# Minibinder variants against UPF0235 protein SAE02_22440

Target, UPF0235 protein SAE02_22440: MPFKPVADGVRIAVRLTPKASRNAIAGIASSGQGETVLKVMVTAVPEAGKANEALIKLLAKEWGIAKSSISLVAGATDRNKIVHVAGDAADLMARLSHGGVIRTDT

Starting minibinder, the first reference: SAFGRTPFQYFMIENGMKPSRNPRETYRQFEQSIRAKRRALEAARRSGRASPEEIARLEAELRVFTAVFKSQRDDLRAAIAAQ

Predicted complex (target, then binder):
Amino acid sequence: MPFKPVADGVRIAVRLTPKASRNAIAGIASSGQGETVLKVMVTAVPEAGKANEALIKLLAKEWGIAKSSISLVAGATDRNKIVHVAGDAADLMARLSHGGVIRTDT
Amino acid sequence: SAFGRTPFQYFMIENGMKPSRNPRETYRQFEQSIRAKRRALEAARRSGRASPEEIARLEAELRVFTAVFKSQRDDLRAAIAAQ
């Protein structure tokens, strides 16, 4: 599972694809060694932090949370990112585990 | 299109449960897990041997499991009732 509860929220392993045809959470994929990542597509270009801004905006919209609660903690210039969502870990894990929040690959 | 696992199914796998198409089995597994975690926390509190850090970890784990189960519980009950 790409979502890890921590004391002050949830950490999320993300594989970001910039310059995609659409803005979407594309699903969960293996990153090797039993690890998983959340695949996300944004139409924004990868330069000047635009793809990162689009990622945060998309996640906030899809999960119904404030953009200010979402930050990058690793991978600002890398397609493989660690995102932190601040908040109550139990509430966030419940939201992120709900079937209607993230589409399965179909 | 391909069938993939939902976040809920991944949560189950990572926590030693087996995803099932039978909603009764899914419900039963979660109930048993939460009950066991509640008993473990109570035993740790009564024993006097658990550190405050261990107690906090057990409390946090129980809160996460309970919240995840509650997010799914009405859907599971409806699926059971539809059988």
């Amino acid at each position: 599972m790409p979502f890890k509860p921590v004391a002050d929220g949830v950490r999320i392993a993300v594989r970001l694809t910039p310059k995609a045809s659409r803005n979407a959470i594309a699903g969960i994929a293996s990153s090797g060694q039993g690890e998983t990542v959340l695949k996300v597509m944004v139409t924004a270009v990868p330069e000047a932090g635009k793809a990162n801004e689009a990622l945060i905006k998309l996640l906030a919209k899809e999960w119904g949370i404030a953009k200010s609660s979402i930050s990058l903690v690793a991978g600002a210039t890398d397609r493989n990112k660690i995102v932190h969502v601040a908040g109550d870990a139990a509430d966030l894990m419940a939201r992120l585990s709900h079937g209607g929040v993230i589409r399965t690959d179909t | 299109s391909a069938f993939g696992r939902t976040p809920f199914q991944y949560f189950m796998i990572e926590n030693g449960m087996k995803p099932s198409r039978n909603p009764r089995e899914t419900y039963r597994q979660f109930e048993q897990s939460i009950r066991a975690k509640r008993r473990a926390l109570e035993a740790a509190r009564r024993s006097g041997r658990a550190s405050p850090e261990e107690i906090a970890r057990l409390e946090a784990e129980l809160r996460v499991f309970t919240a995840v189960f509650k997010s799914q519980r009405d859907d599971l009950r409806a699926a059971i009732a539809a059988q």

Every structure and effect below is computed, not measured: each outcome reflects how favorably a structure prediction model rated the interface.

## 1. Ser1Asn + Ser71Leu

The variant Ser1Asn + Ser71Leu was predicted to be deleterious, so the starting design remained the reference. In that reference, binder Ser1, in the N-terminal loop, had no lasting target contact, while Ser71, on helix 3, packed against target Ala94. The variant was not placed with confidence on the target, so its contacts cannot explain the result.

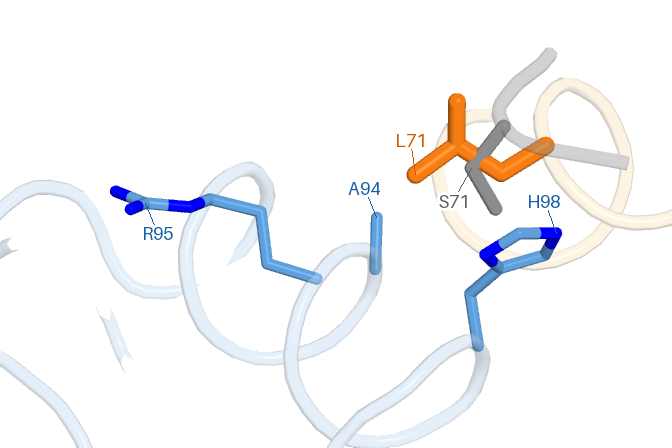
Ser71Leu, with the old side chain in gray, the new one in orange and target residues Ala94, Arg95 and His98 in blue. Each close-up shows one of several predicted models, with close polar atoms joined by dashes; the text follows the consensus of the predictions, so the two can differ.

## 2. Phe3Tyr + Glu14Phe

Combining Phe3Tyr with Glu14Phe was expected to reduce affinity, and the reference stayed unchanged. Both positions are on binder helix 1. Phe3 only grazed target Asp105, whereas the Glu14 side chain hydrogen-bonded to the backbone of target Met1 and packed against that residue. Phenylalanine cannot make such a side-chain hydrogen bond, which may have contributed. The variant's own placement was uncertain.

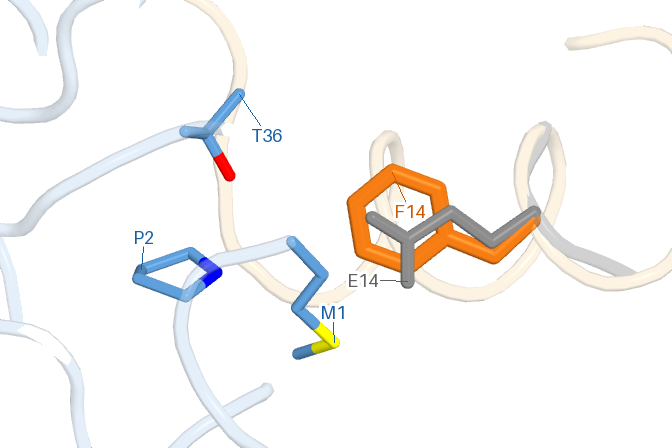
Glu14Phe laid onto the earlier design's pose, with target residues Met1, Pro2 and Thr36.

## 3. Thr6His + Val64Met

Thr6His + Val64Met was predicted to be damaging and was not carried forward. Thr6, on binder helix 1, made slight contact with target Thr104. Val64, on helix 3, packed against target Pro5, Ala90 and Met93. Methionine is longer than valine and may have fitted this nonpolar site less well, but no reliable variant pose was available to show it.

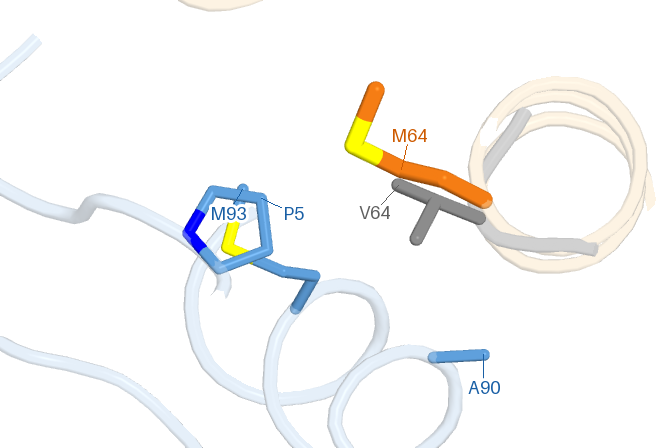
Val64Met laid onto the earlier design's pose, with target residues Pro5, Ala90 and Met93.

## 4. Ser1Gly + Pro7Ile

For Ser1Gly + Pro7Ile, the prediction was beneficial, and this variant became the reference. Position 1 lacked a steady target contact before and after. On helix 1, Pro7 had packed against target Phe3, Ile28, Ser97 and Ile102; Ile7 packed against Phe3, Leu96 and Ser97. A backbone hydrogen bond between binder Phe8 and target Ser97 was lost. Isoleucine's nonpolar side chain suits Phe3 and Leu96, but the contacts do not fully explain the gain.

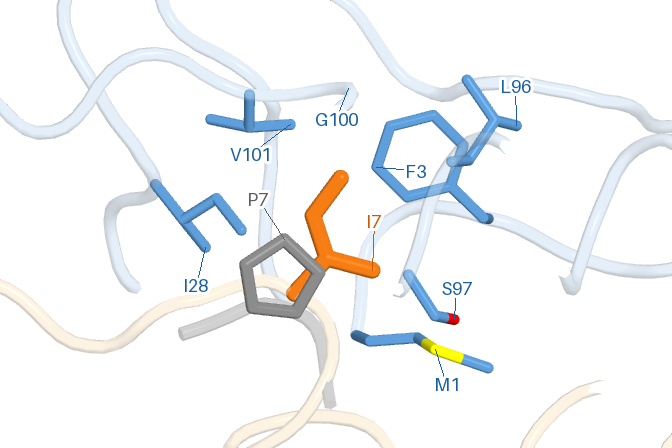
Pro7Ile, with target residues Met1, Phe3, Ile28, Leu96, Ser97, Gly100 and Val101.

## 5. Gly1Ser + Ala60Leu

Gly1Ser + Ala60Leu was predicted to be strongly advantageous and became the new reference. Neither residue at position 1 held a steady target contact. On helix 3, Ala60 had none either, but Leu60 packed against target Pro5 and Val6. The larger nonpolar side chain probably reached a surface that alanine left uncovered, although the pair does not isolate its effect.

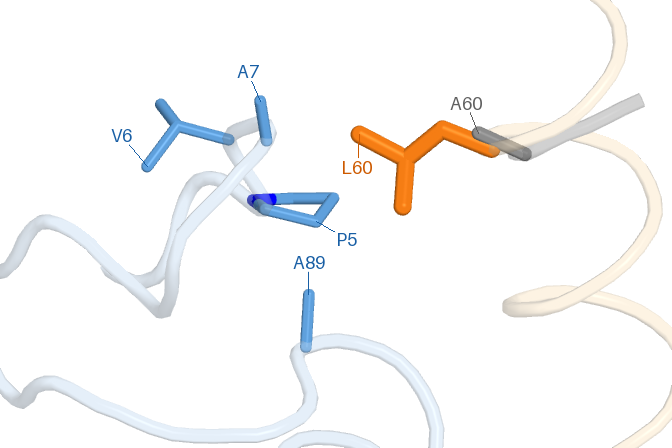
Ala60Leu, with target residues Pro5, Val6, Ala7 and Ala89.

## 6. Ala2Leu + Ser71Leu

Together, Ala2Leu and Ser71Leu were predicted to be deleterious, leaving the reference as it was. Ala2, on helix 1, lost its slight contact with target Thr104. At position 71, leucine kept the packing against target Ala94 and His98 and added Arg95. Elsewhere, binder Val68 exchanged Met93 for Ala94, and the Gln72 side chain lost its hydrogen bond to the backbone of target Ser97. That lost polar contact may have offset the added packing.

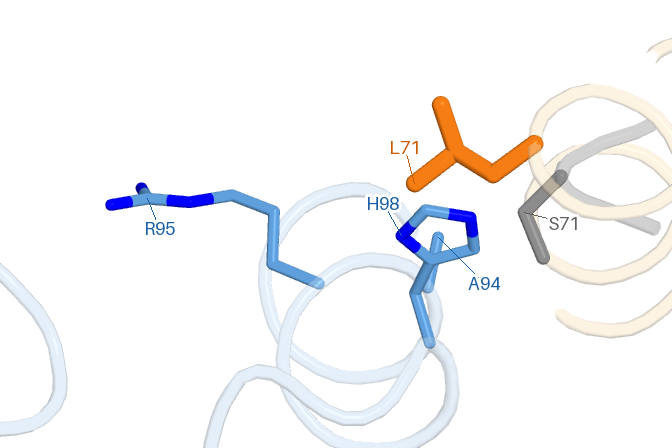
Ser71Leu, with target residues Ala94, Arg95 and His98.

## 7. Ala2Pro + Leu60Ile

Ala2Pro + Leu60Ile was expected to reduce affinity and was set aside. Proline at position 2 lost the light contact that alanine had made with target Thr104. At position 60, leucine had packed against target Pro5 and Val6, while isoleucine packed against Ala7 instead. The two side chains have similar size and polarity, so the difference in shape may matter here.

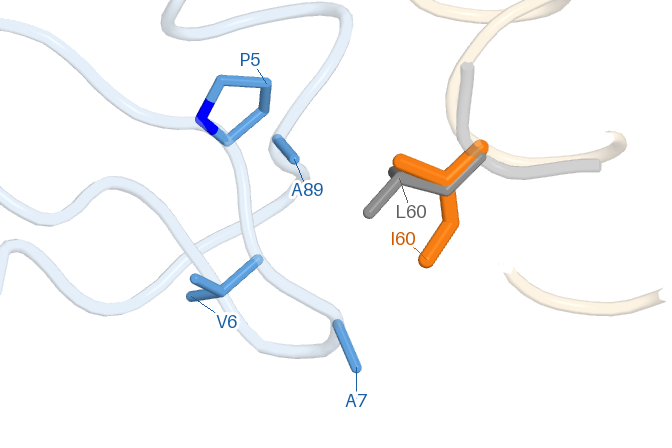
Leu60Ile, with target residues Pro5, Val6, Ala7 and Ala89.

## 8. Phe3Leu + Arg5Lys

The pair Phe3Leu + Arg5Lys was expected to enhance affinity, and it replaced the reference. Phe3 had only brushed target Thr106; Leu3 packed against Ile28, a suitable nonpolar partner. Arg5 had shared a backbone hydrogen bond with target Ile102, while Lys5 made only slight contact with Ser97. The pose also shifted: the Ser1 side chain gained a hydrogen bond to the backbone of target Gly99, but Glu14 lost its bond to the Met1 backbone. The gain cannot be assigned to either substitution.

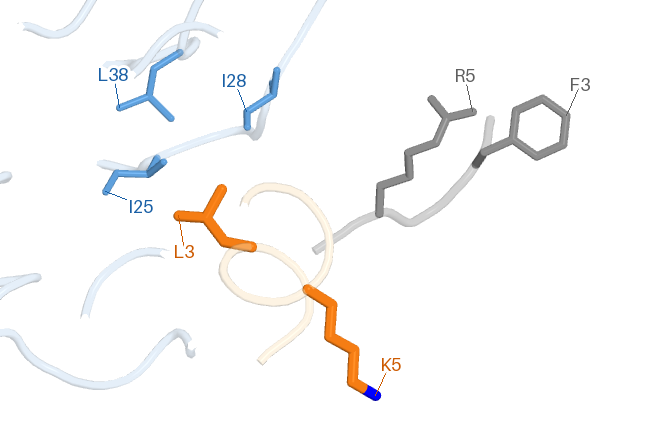
Phe3Leu and Arg5Lys, with the old binder laid onto the new pose and target residues Ile25, Ile28 and Leu38.

## 9. Gly4Leu + Lys5Val

Gly4Leu + Lys5Val was predicted to be damaging, so the reference was retained. On helix 1, Gly4 had lightly touched target residues 96 to 99. Leu4 instead packed against Val101 and Arg103, while Val5 packed against Thr104 and gained a backbone hydrogen bond with Ile102. The pose shifted, costing Leu3 its contact with Ile28 and Ser1 its bond to the Gly99 backbone. Bulk at position 4 may have favored this less suitable placement.

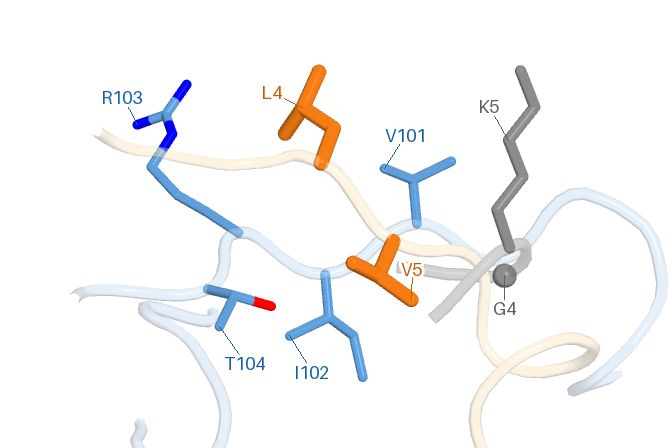
Gly4Leu and Lys5Val, with the old binder laid onto the new pose and target residues Val101, Ile102, Arg103 and Thr104.

## 10. Ser1Lys + Ala67Asn

Ser1Lys + Ala67Asn was predicted to be strongly deleterious, and the reference did not change. Lys1 lost the Ser1 side chain's hydrogen bond to the Gly99 backbone and merely grazed target Arg103, where like charges offer no attraction. On helix 3, Asn67 kept the packing against target Ala90 and added a hydrogen bond to Asp91. The pose shifted, however, and Leu3 lost Ile28.

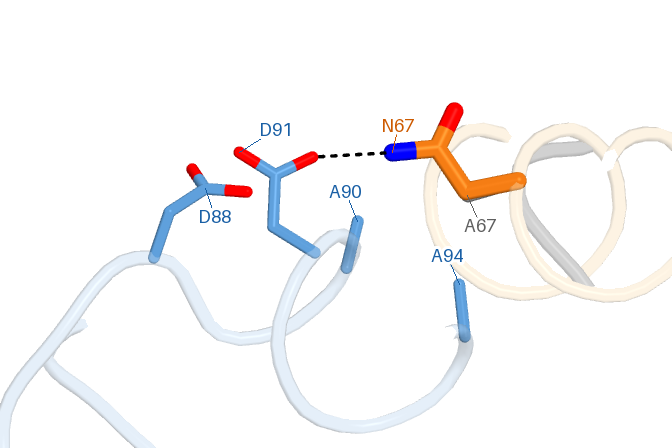
Ala67Asn, with target residues Asp88, Ala90, Asp91 and Ala94.

## 11. Phe8Leu + Tyr10Leu

Phe8Leu + Tyr10Leu was predicted to be advantageous and became the reference. Both residues are on helix 1. Phe8 had barely met target Ser97, while Leu8 packed against it. Tyr10 had packed against target Met1, Ile28 and Thr36; Leu10 kept Met1 and Ile28 but gave up Thr36. Smaller, nonaromatic side chains may fit better here, though the two effects remain unseparated.

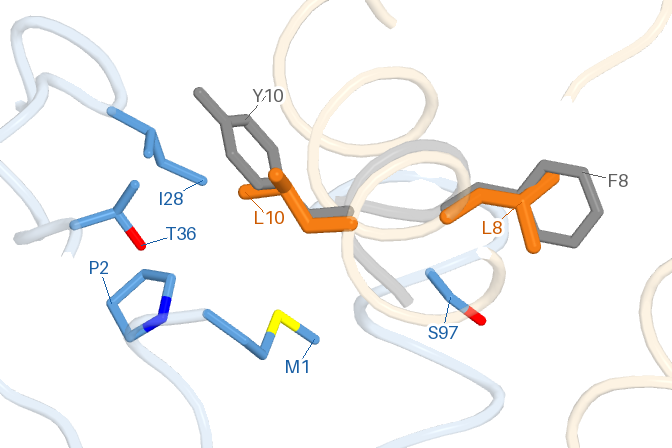
Tyr10Leu and Phe8Leu, with target residues Met1, Pro2, Ile28, Thr36 and Ser97.

## 12. Leu62Tyr + Gln72Leu

With Leu62Tyr + Gln72Leu, affinity was expected to fall, and the reference stayed in place. Position 62, on helix 3, had no steady target contact with either residue. Gln72 had lightly touched target Ser97 and His98; Leu72 packed against Val101. Elsewhere, Leu8 exchanged Ser97 for Gly100, and Val64 lost Ala89. These mixed changes do not clearly explain the result.

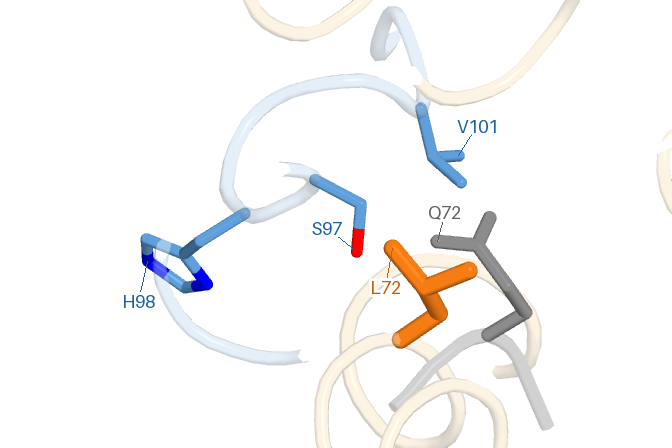
Gln72Leu, with target residues Ser97, His98 and Val101.

## 13. Glu14Ala + Gln72Asn

Glu14Ala + Gln72Asn was predicted to be deleterious and was not adopted. Asn72 packed against target Val101 and gained side-chain hydrogen bonds to Ser97 and to the backbones of Ser97 and Gly100. Meanwhile, Ala14 barely reached target Met1, against which Glu14 had packed, and Leu10 lost Met1 too. Alanine's small size may have weakened that end of the interface enough to outweigh the new polar contacts.

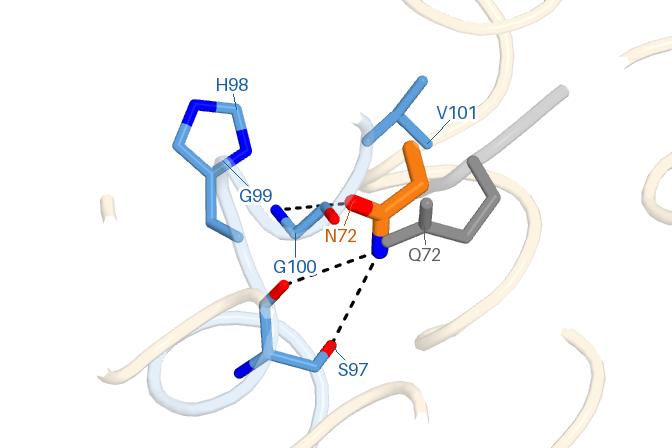
Gln72Asn, with target residues Ser97, His98, Gly99, Gly100 and Val101.

## 14. Glu14Val + Leu60Val

Glu14Val + Leu60Val was predicted to be damaging, and the reference was kept. Val14 still packed against target Met1. On helix 3, however, Val60 lost the packing against target Val6 that Leu60 had provided, plausibly because valine is shorter. A new side-chain hydrogen bond from Gln72 to the Ser97 backbone did not reverse the prediction.

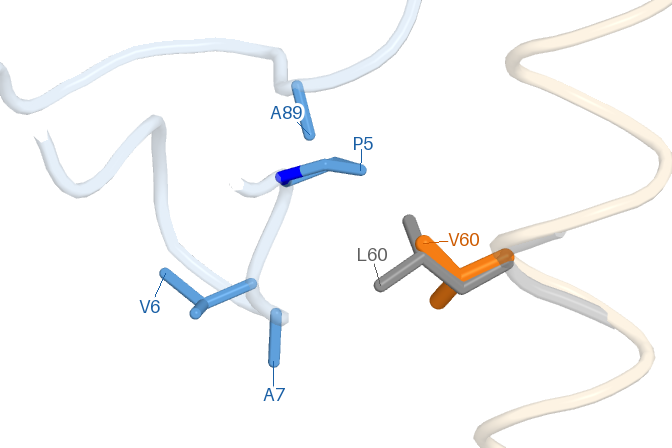
Leu60Val, with target residues Pro5, Val6, Ala7 and Ala89.

## 15. Val68Thr + Asp75Leu

Val68Thr + Asp75Leu was expected to reduce affinity, so the reference stood. Val68 had packed against target Met93, while the more polar Thr68 made only slight contacts there. Asp75 had hydrogen-bonded to target His98; Leu75 could only pack against it. Both substitutions replaced chemistry that suited its partner, which may explain the loss. Ser71 also lost Ala94.

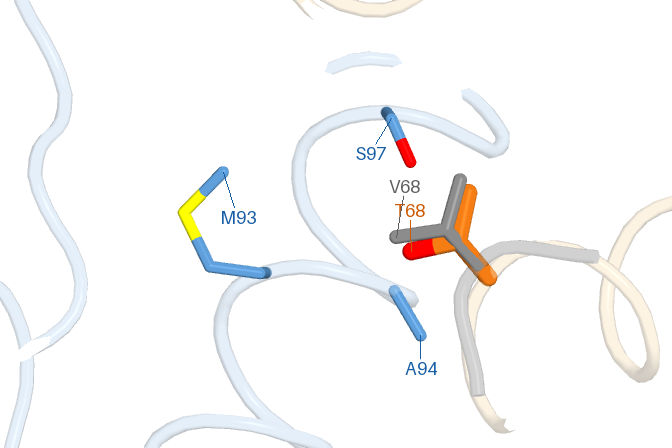
Val68Thr, with target residues Met93, Ala94 and Ser97.

## 16. Leu3Val + Gly4Glu

Leu3Val + Gly4Glu was predicted to be strongly damaging and was not carried forward. Val3 lost the packing of Leu3 against target Ile28. Glu4 packed against Val101 and Arg103, but its opposite charge to Arg103 did not rescue the variant. The pose shifted, Thr6 also lost Ile28, and Leu8 lost Ser97. Valine's smaller size may have contributed to the loss at position 3.

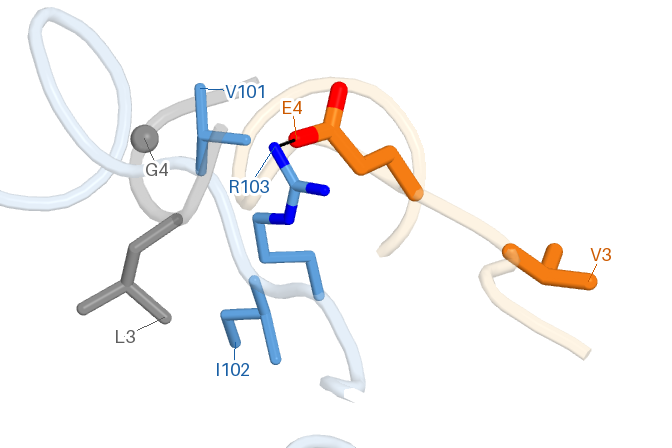
Leu3Val and Gly4Glu, with the old binder laid onto the new pose and target residues Val101, Ile102 and Arg103.

## 17. Ile7Leu + Arg63Ala

Ile7Leu + Arg63Ala was predicted to be deleterious, and the reference was unchanged. Leu7 lost target Leu96 but spread across Met1, Pro2, Phe3, Ile28, Ser97 and Gly99. Position 63, on helix 3, only grazed Ala90 before and after. Ser1 lost its bond to the Gly99 backbone, Leu8 lost Ser97 and Val64 lost Ala89; these losses may have outweighed Leu7's broader packing.

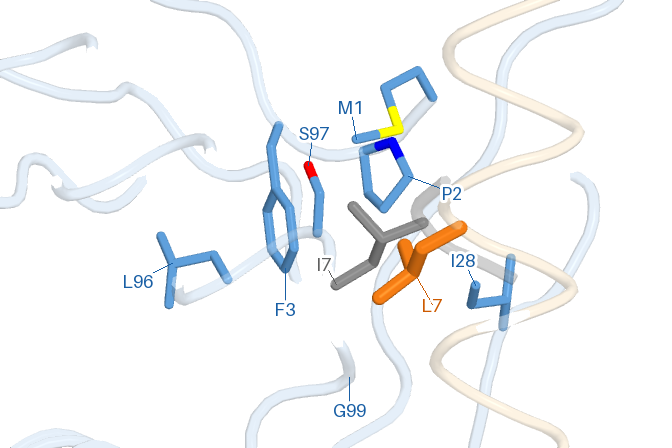
Ile7Leu, with target residues Met1, Pro2, Phe3, Ile28, Leu96, Ser97 and Gly99.

## 18. Ile7Leu + Leu10Tyr

Ile7Leu + Leu10Tyr was predicted to be damaging and did not replace the reference. Leu7 packed against target Met1, Pro2, Phe3, Ile28 and Leu96, and Tyr10 added Thr36 to the Met1 and Ile28 contacts of Leu10. Leu3 gained Leu38, but Leu8 lost Ser97. The contacts mostly increased, so they do not explain the prediction.

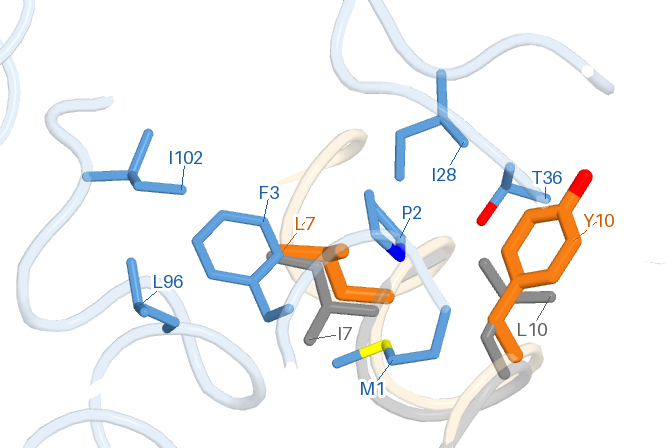
Ile7Leu and Leu10Tyr, with target residues Met1, Pro2, Phe3, Ile28, Thr36, Leu96 and Ile102.

## Final design

The best design was the variant from section 11, predicted to be strongly advantageous over the start. It carries Phe3Leu, Arg5Lys, Pro7Ile, Phe8Leu, Tyr10Leu and Ala60Leu.

Final minibinder: SALGKTILQLFMIENGMKPSRNPRETYRQFEQSIRAKRRALEAARRSGRASPEEIARLELELRVFTAVFKSQRDDLRAAIAAQ

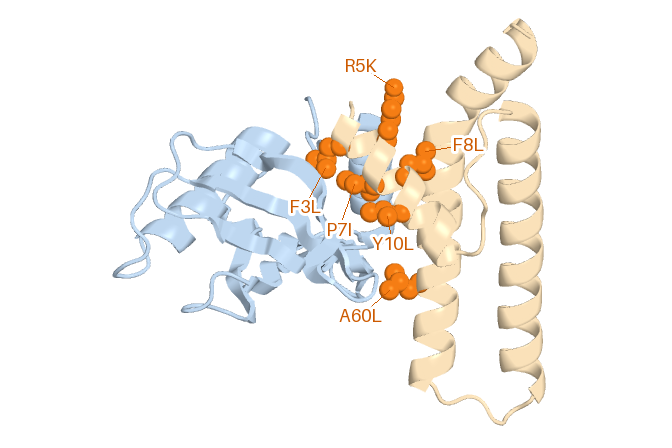
The whole final complex, with the target in pale blue, the binder in pale orange and the side chains that differ from the start as orange spheres.

## What this target wants from a binder

The predictions favor a nonpolar helix 1 face, with Leu3 and Leu10 near target Ile28, Ile7 against Phe3 and Leu96, and Leu8 beside Ser97. At position 7, leucine fared worse than isoleucine in two pairings despite broad contacts, so more contact is not a dependable guide. On helix 3, they favor Leu60 near Pro5 and Val6, over alanine, isoleucine or valine, and compact Val64, Ala67 and Val68 along Ala90 and Met93.

Polar side chains appear useful at the edges: Ser1 toward the Gly99 backbone, Glu14 beside Met1 and Asp75 toward His98. Replacing Glu14 with phenylalanine, alanine or valine was unfavorable each time, as was replacing Ser71 with leucine in two pairings. The predictions also advise against leucine or glutamate at Gly4, where both accompanied a shifted pose, and against lysine at position 1. Because every variant paired two substitutions, these preferences remain tentative for any single residue.